Substitutions in a nanobody directed at TCHQD

The surface this nanobody is modelled to cover on TCHQD, a glutathione S-transferase from Arabidopsis thaliana, is mostly helical, bordered by a short strand and loops. Glutamates and arginines lie there among hydrophobic side chains.

Target sequence: MQLYHHPYSIDSQRVRLALEEKGIDYTSYHVNPITGKHMDPSFFRMNPNAKLPVFRNGSHIILDTIEIIEYLERIAEVSSGIEDATFNREVVEWMRKIREWESKLFTLAHIPDNRRLYVSKFLRMVVIARMAESPDLASAYHRKLREAYDTEDKLKDPGALRRSKDHLLRLLDEVETKLEGTTYLAGNEFSMADVMLIPVLARLSLLDLEEEYISSRKNLAEYWALVRRRPSYKKVIGRYFNGWRKYATLVKTWMFVRVRSLLRKY

Starting nanobody: QVQLQESGGGLVQPGGSLRLSCAASGFTFSSYAMSWVRQAPGEGREWVSSISGSGGYTYYADSVKGRFTIARDNVKNTLYLLMDSLKSDDTAVYYCARDYRYSGSYDEYFDYWGQGTQVTVSS

Here is the predicted structure of the unmutated complex.
Amino acid sequence: MQLYHHPYSIDSQRVRLALEEKGIDYTSYHVNPITGKHMDPSFFRMNPNAKLPVFRNGSHIILDTIEIIEYLERIAEVSSGIEDATFNREVVEWMRKIREWESKLFTLAHIPDNRRLYVSKFLRMVVIARMAESPDLASAYHRKLREAYDTEDKLKDPGALRRSKDHLLRLLDEVETKLEGTTYLAGNEFSMADVMLIPVLARLSLLDLEEEYISSRKNLAEYWALVRRRPSYKKVIGRYFNGWRKYATLVKTWMFVRVRSLLRKY
Amino acid sequence: QVQLQESGGGLVQPGGSLRLSCAASGFTFSSYAMSWVRQAPGEGREWVSSISGSGGYTYYADSVKGRFTIARDNVKNTLYLLMDSLKSDDTAVYYCARDYRYSGSYDEYFDYWGQGTQVTVSS
């Protein structure tokens, strides 16, 4: 089993948490989306939406995060011979509800404009170069270019940003209320609903927003402290939020983008 | 409120073709797998075909493979079943069903159903 992902991607973290909690062995391939590596023609042919993660088991390729998790649930059932009683309708409904929040717009709104625009320009030039190199994929690359412009337009719209924030606040209020009665999101046992939520909370931590969104909610704050003690969290997220690894990733990414821009070699 | 409304059924001769549609409302359509299920007179329900929420994966019952094509339009919130080379034993009421899972492929997971549309294959 192979996973193409990035350690700081929310959906990548979701799939990796599911794999670790289920004890499923996999081969990890890092693909940094800021460097445009997810737009390379060979990767793009396998994944024409250019989204992470990409899960592969032999010839079977799964691109959607929830489809990957449901596949992993089925593999675990077959190998154990036991249905997981914690994977039920409530779990799936929480997974969908949590996914509906657009983390990309929210995240980009918290990045300084000058850095975001520099990277955005670099990525658009990578896409243009790839369209020229691979005419058979040009339509799909053009779609990615349009998506980039649509995102930039949304970032200029104060109403869109407010709606994204209000959506997050409503989601976290629902989570806070649920956690009054249960240890974990879909009951007293850890489930794939928690796998979907934990990376959202980790993103808030990465953006220095814990006080506003997490600590202000008693039950959510206790939950956040609890889930960070899990071995899966430490391996998938906690290891990469260590300052040394975060710093090394930032330096490598920035140097790659700057060197390639200066050489005009996209 | 979840609503599923089938249309496009009718009378057709053997070897003919029909296109069924299912208009969906009251939920985020792209977040759910969708299925077609049919029921012939006096028989139980028979799963026909499923499609994942993204449309990336399709599944077919052996009895319809190569003749039927499932599709979805997540912009128009519409599910389709393109039926070719129709036979008399395809005569049934065809239901659109929502799967509570994203992947689809299992009839035991359907939580909402349409009213059905009659397909009759007769000479």

All structures and effects described here come from computational predictions assessed at the interface, not from measurements. Numbering is sequential along each chain, and substitutions are always in the binder. Each mutant is compared with the reference, the best design so far. Initially this is the starting nanobody, which has no reliable placement on the target.

The first mutant carries R101N and Y106E in CDR3, where neither old residue has known contacts. The pair may leave the binder just as poor at binding as the reference. Making the loop more negative yields no settled pose, and both substitutions are dropped.

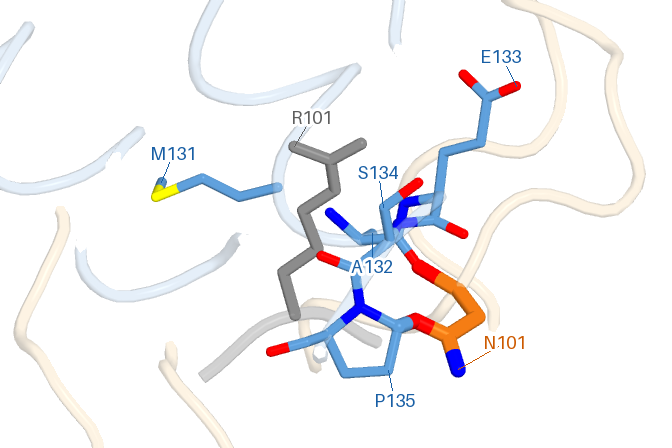
R101N near target Met131 to Pro135, with the reference overlaid on the mutant's pose, the old side chain gray, the new one orange and target residues blue. Throughout, dashed lines are the polar contacts of just the one model drawn; the text counts only contacts that most of the models share.

Y57S shrinks a CDR2 side chain, while S105E adds an acid to CDR3. If the binder takes on both, its engagement will likely stay equally weak. Its placement remains uncertain, and the reference stands.

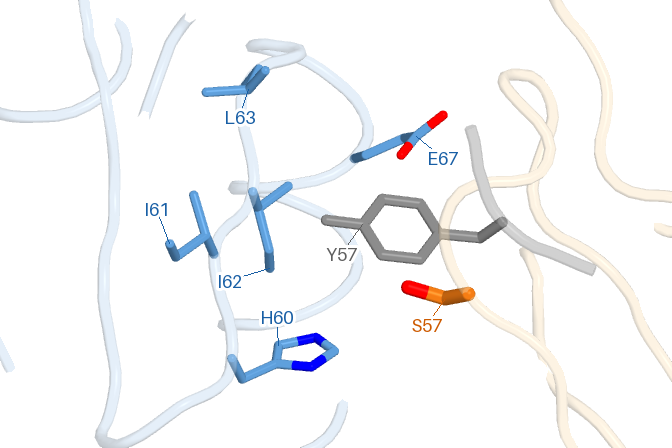
Y57S beside target His60, Ile61, Ile62 and Glu67.

Y57S is next paired with S103T, which adds a methyl group in CDR3. This mutant seems, in the prediction, to bind about as poorly as the reference. It is nevertheless carried forward as the new reference, though no dependable contacts explain the choice.

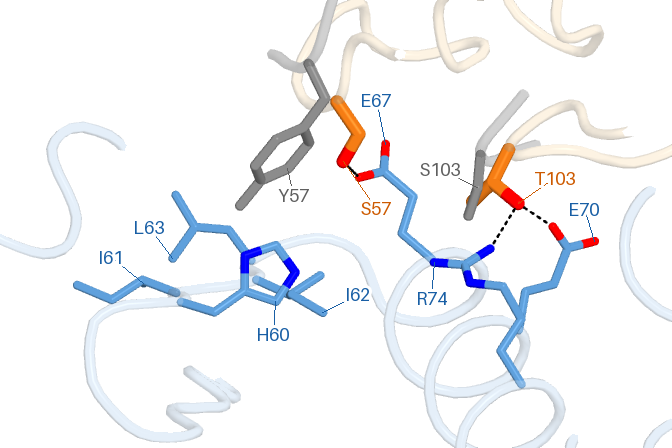
Y57S and S103T with target His60, Ile62, Glu67, Glu70 and Arg74.

G53S gives a CDR2 glycine a side chain, and T103S restores the original serine. Predicted affinity stays at the same low level. There is still no trustworthy interface, and neither substitution is kept.

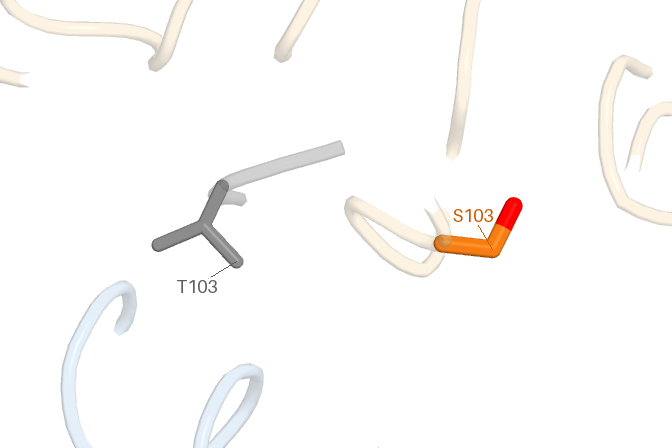
T103S with the reference overlaid on the mutant's pose and no target residue near enough to draw.

R101Q, T103K and D111E move a positive charge along CDR3 and lengthen an acid. They leave computed binding as poor as before. The rearranged charges do not settle the pose, so the reference remains.

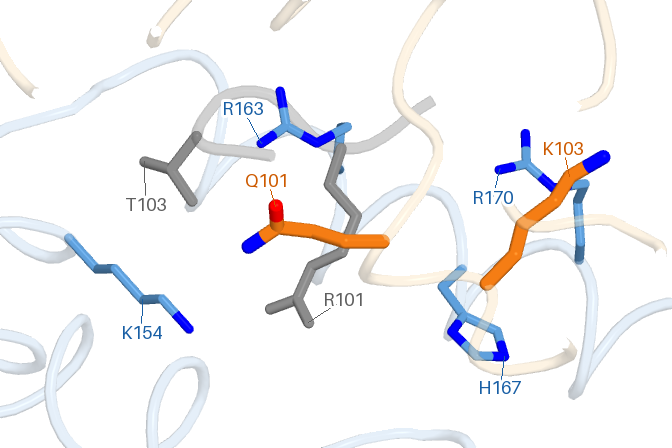
T103K and R101Q, overlaid on the mutant's pose, with target Lys154, Arg163, His167 and Arg170.

Y102W enlarges a CDR3 ring and comes with T103S. Carrying these, the binder is expected to attach as loosely as the reference. No contacts can be assigned, and the pair is set aside.

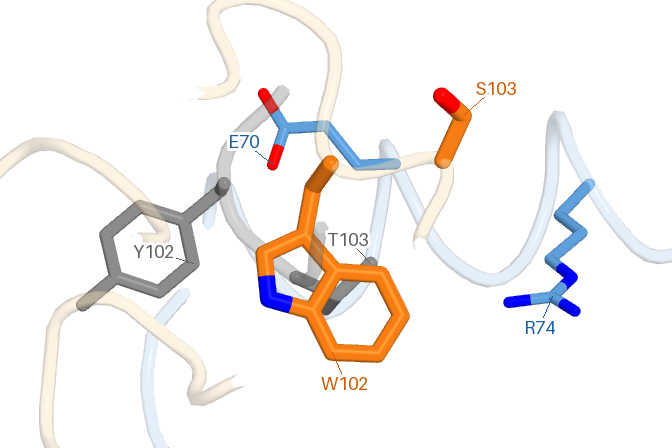
Y102W and T103S, overlaid on the mutant's pose, with target Glu70 and Arg74.

T103S now joins S105Y and E108S, all at CDR3 positions without established partners. Together they may render the binder more potent, according to the prediction, and this mutant becomes the reference. A defined pose appears. Binder Ser103 rests against target Glu67 and Glu70, hydrogen bonding to Glu70 through both backbone and side chain. Binder Tyr105 lies against target Arg74, while Ser108 finds no steady partner. An aromatic ring suits arginine's long, flat-ended side chain, so the tyrosine plausibly helps anchor the loop. Serine at 103 is not enough in earlier designs, but the three contributions cannot be separated.

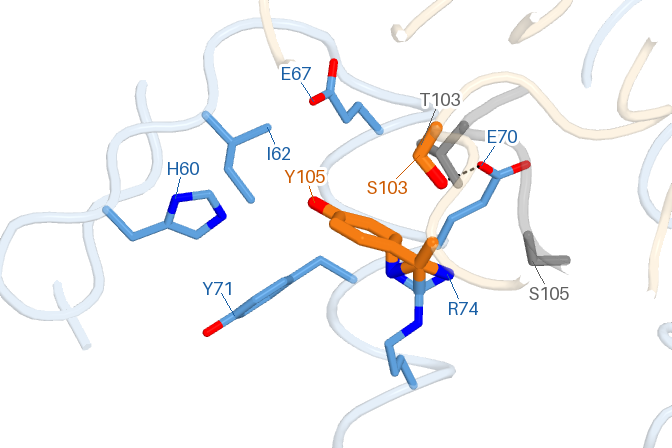
T103S and S105Y with target Glu67, Glu70, Tyr71 and Arg74.

The next mutant combines Y32D, Y100E and R101W. In the reference, Tyr32 of CDR1 touches target Arg96. Binder Tyr100 meets target Phe87, Arg89 and Val92, with its backbone bonded to Arg96, and binder Arg101 touches Phe87 near the like charge of target Arg74. With these substitutions, predicted engagement is greatly impaired, and they are discarded. The defined pose vanishes. Acids might seem natural partners for arginines, but the lost tyrosine packing may matter more, or the bulky tryptophan may be responsible.

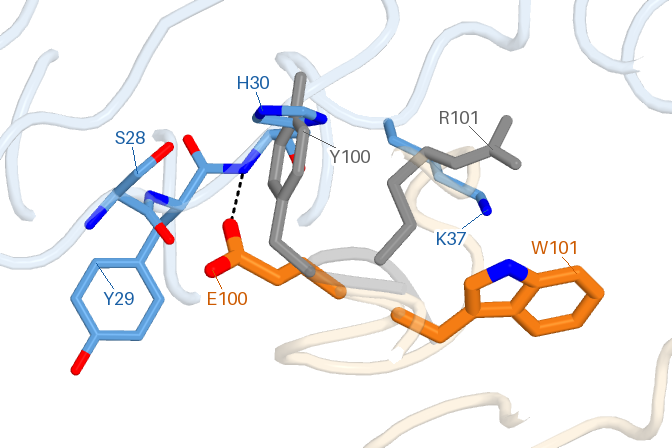
Y100E and R101W, overlaid on the mutant's pose, with target Ser28, Tyr29, His30 and Lys37.

S54Y enlarges a CDR2 serine that only grazes target Glu67, Y105S replaces the ring on target Arg74, and S108E changes a position with no steady contact. This mutant appears in the model to bind far less strongly, so the reference stays. Again no reliable pose remains. Undoing two of the substitutions that accompanied the pose is a likely cause, although Tyr54 could also crowd the interface.

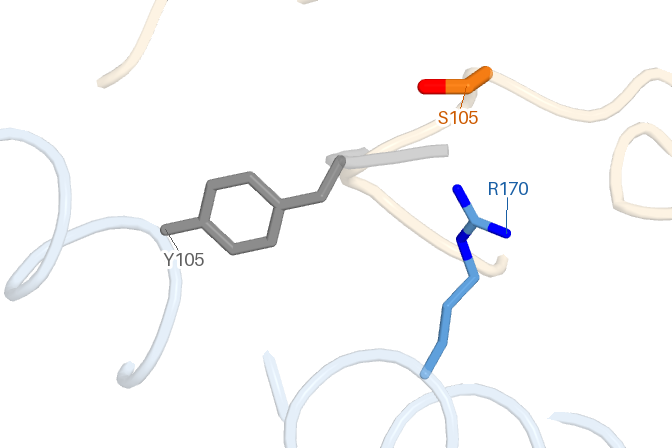
Y105S, overlaid on the mutant's pose, with target Arg170.

G53S and S57N in CDR2 come with D107K and S108P in CDR3. Of the old residues, only Ser57 has a steady contact, a hydrogen bond to target Glu67. Predicted affinity increases, and all four enter the reference. Binder Ser53 now bonds to Glu67 through backbone and hydroxyl, and neighbouring Ser54 gains a backbone bond to it. Binder Asn57 reaches the target strand, lying on His60 and bonding to the backbone of Ile61. Binder Lys107 merely brushes target Glu83, Pro108 makes no lasting contact, and Tyr102 trades packing on target Asp64 and Glu67 for Arg96. Surrounding a carboxylate with hydrogen bond donors is an appealing explanation, though proline may also help by stiffening CDR3.

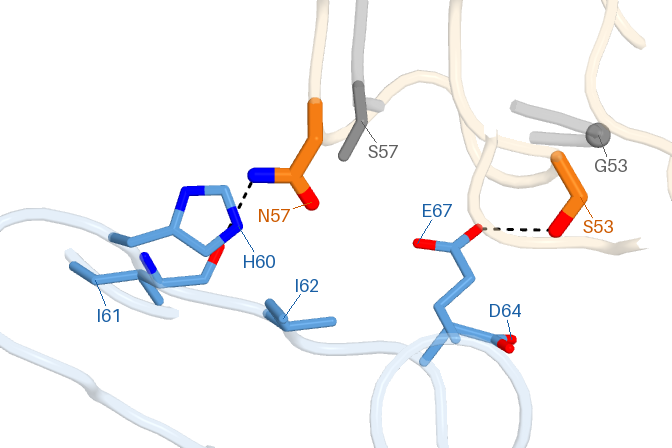
S57N and G53S with target His60, Ile61, Asp64 and Glu67.

N57S shortens the residue on target His60 and Ile61, and S103T branches the one on target Glu70. The pair leaves computed binding essentially unchanged and is not adopted. Binder Ser57 scarcely reaches His60 and lacks the strand hydrogen bond, while Thr103 adds contact with target Glu67 and a side-chain bond to Glu70. These losses and gains may cancel.

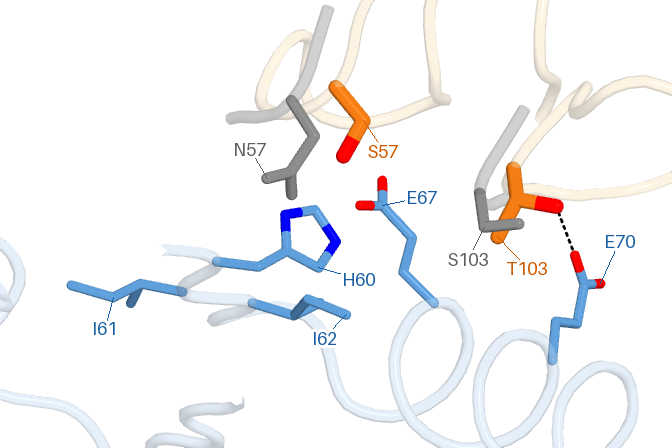
S103T and N57S with target His60, Ile61, Glu67 and Glu70.

Y100W and Y106W enlarge two CDR3 rings. Tyr100 lies on target Arg89 and Val92, and Tyr106 both touches and hydrogen bonds to target Arg74. Carrying both tryptophans, the modelled binder probably attaches less firmly, and the reference is retained. Trp100 additionally reaches target Phe87 and Asn88, while Trp106 touches Arg74 without the hydrogen bond. Binder Tyr105 shifts from target Tyr71 toward Glu70 and Phe87. Two bulkier rings may disturb the loop's fit, but the contacts give no clear cause.

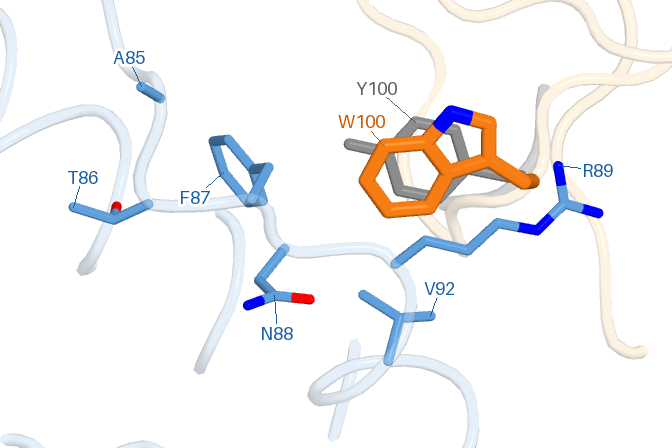
Y100W with target Phe87, Asn88, Arg89 and Val92.

Y106W is then combined with Y102F. Binder Tyr102 sits against target Ile66, Glu70 and Arg96, and hydrogen bonds to that arginine. These substitutions may render the binder about equally potent in the prediction, and they are not kept. Both side-chain bonds to arginines disappear, but Phe102 adds target Val92 and Trp106 adds target Val78. Either the hydroxyls contribute little, or new contacts compensate for them.

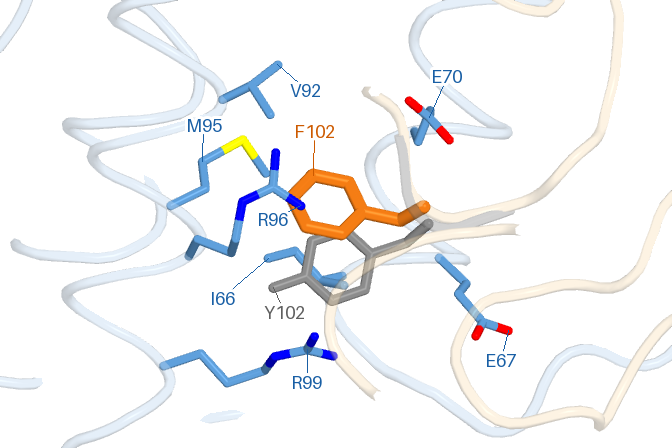
Y102F with target Ile66, Glu70, Val92 and Arg96.

Y100W alone replaces the ring on target Arg89 and Val92. Predicted engagement is roughly preserved, and the reference stands. Trp100 keeps those contacts and the backbone bond to target Arg96, and adds Asn88. Tryptophan therefore seems tolerated here, which suggests that the probable decline with two tryptophans depends on their combination.

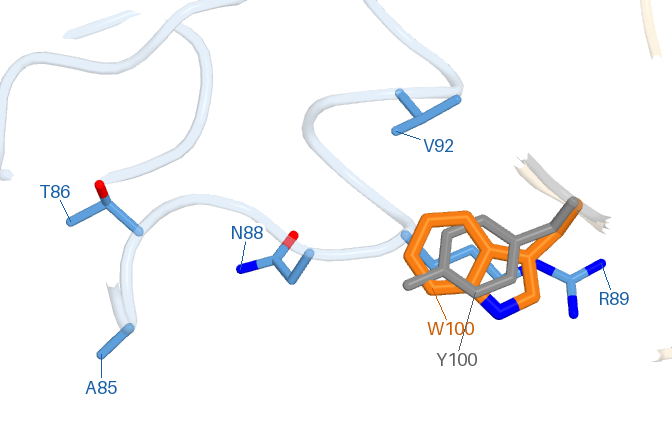
Y100W with target Ala85, Asn88, Arg89 and Val92.

The best design overall differs from the start by G53S, Y57N, S105Y, D107K and E108P. It is predicted to bind far better than the starting nanobody, although its modelled interface is still weak.

Final nanobody: QVQLQESGGGLVQPGGSLRLSCAASGFTFSSYAMSWVRQAPGEGREWVSSISSSGGNTYYADSVKGRFTIARDNVKNTLYLLMDSLKSDDTAVYYCARDYRYSGYYKPYFDYWGQGTQVTVSS

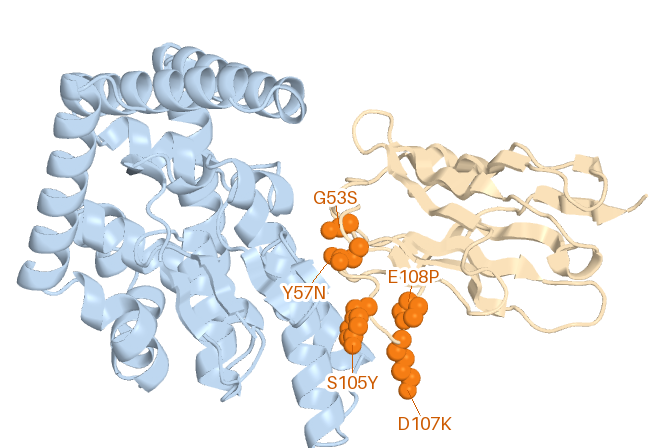
The final complex, with the target pale blue, the binder pale orange and side chains that differ from the start as orange spheres.

The predictions favor small hydrogen bond donors facing this target's glutamates: binder serines 52, 53 and 54 around Glu67, and serine or threonine at 103 against Glu70. Asparagine at binder position 57 reaches the target strand, although serine is tolerated alongside Thr103. Elsewhere they favor aromatic rings, with binder positions 32, 100 and 102 covering target Arg89, Val92 and Arg96, and positions 105 and 106 covering target Arg74. Extra bulk on the CDR3 rings tested brings no predicted gain. The changes to avoid, judging from combined substitutions, are trading interface rings for acids or serine and, probably, placing tryptophan at both 100 and 106.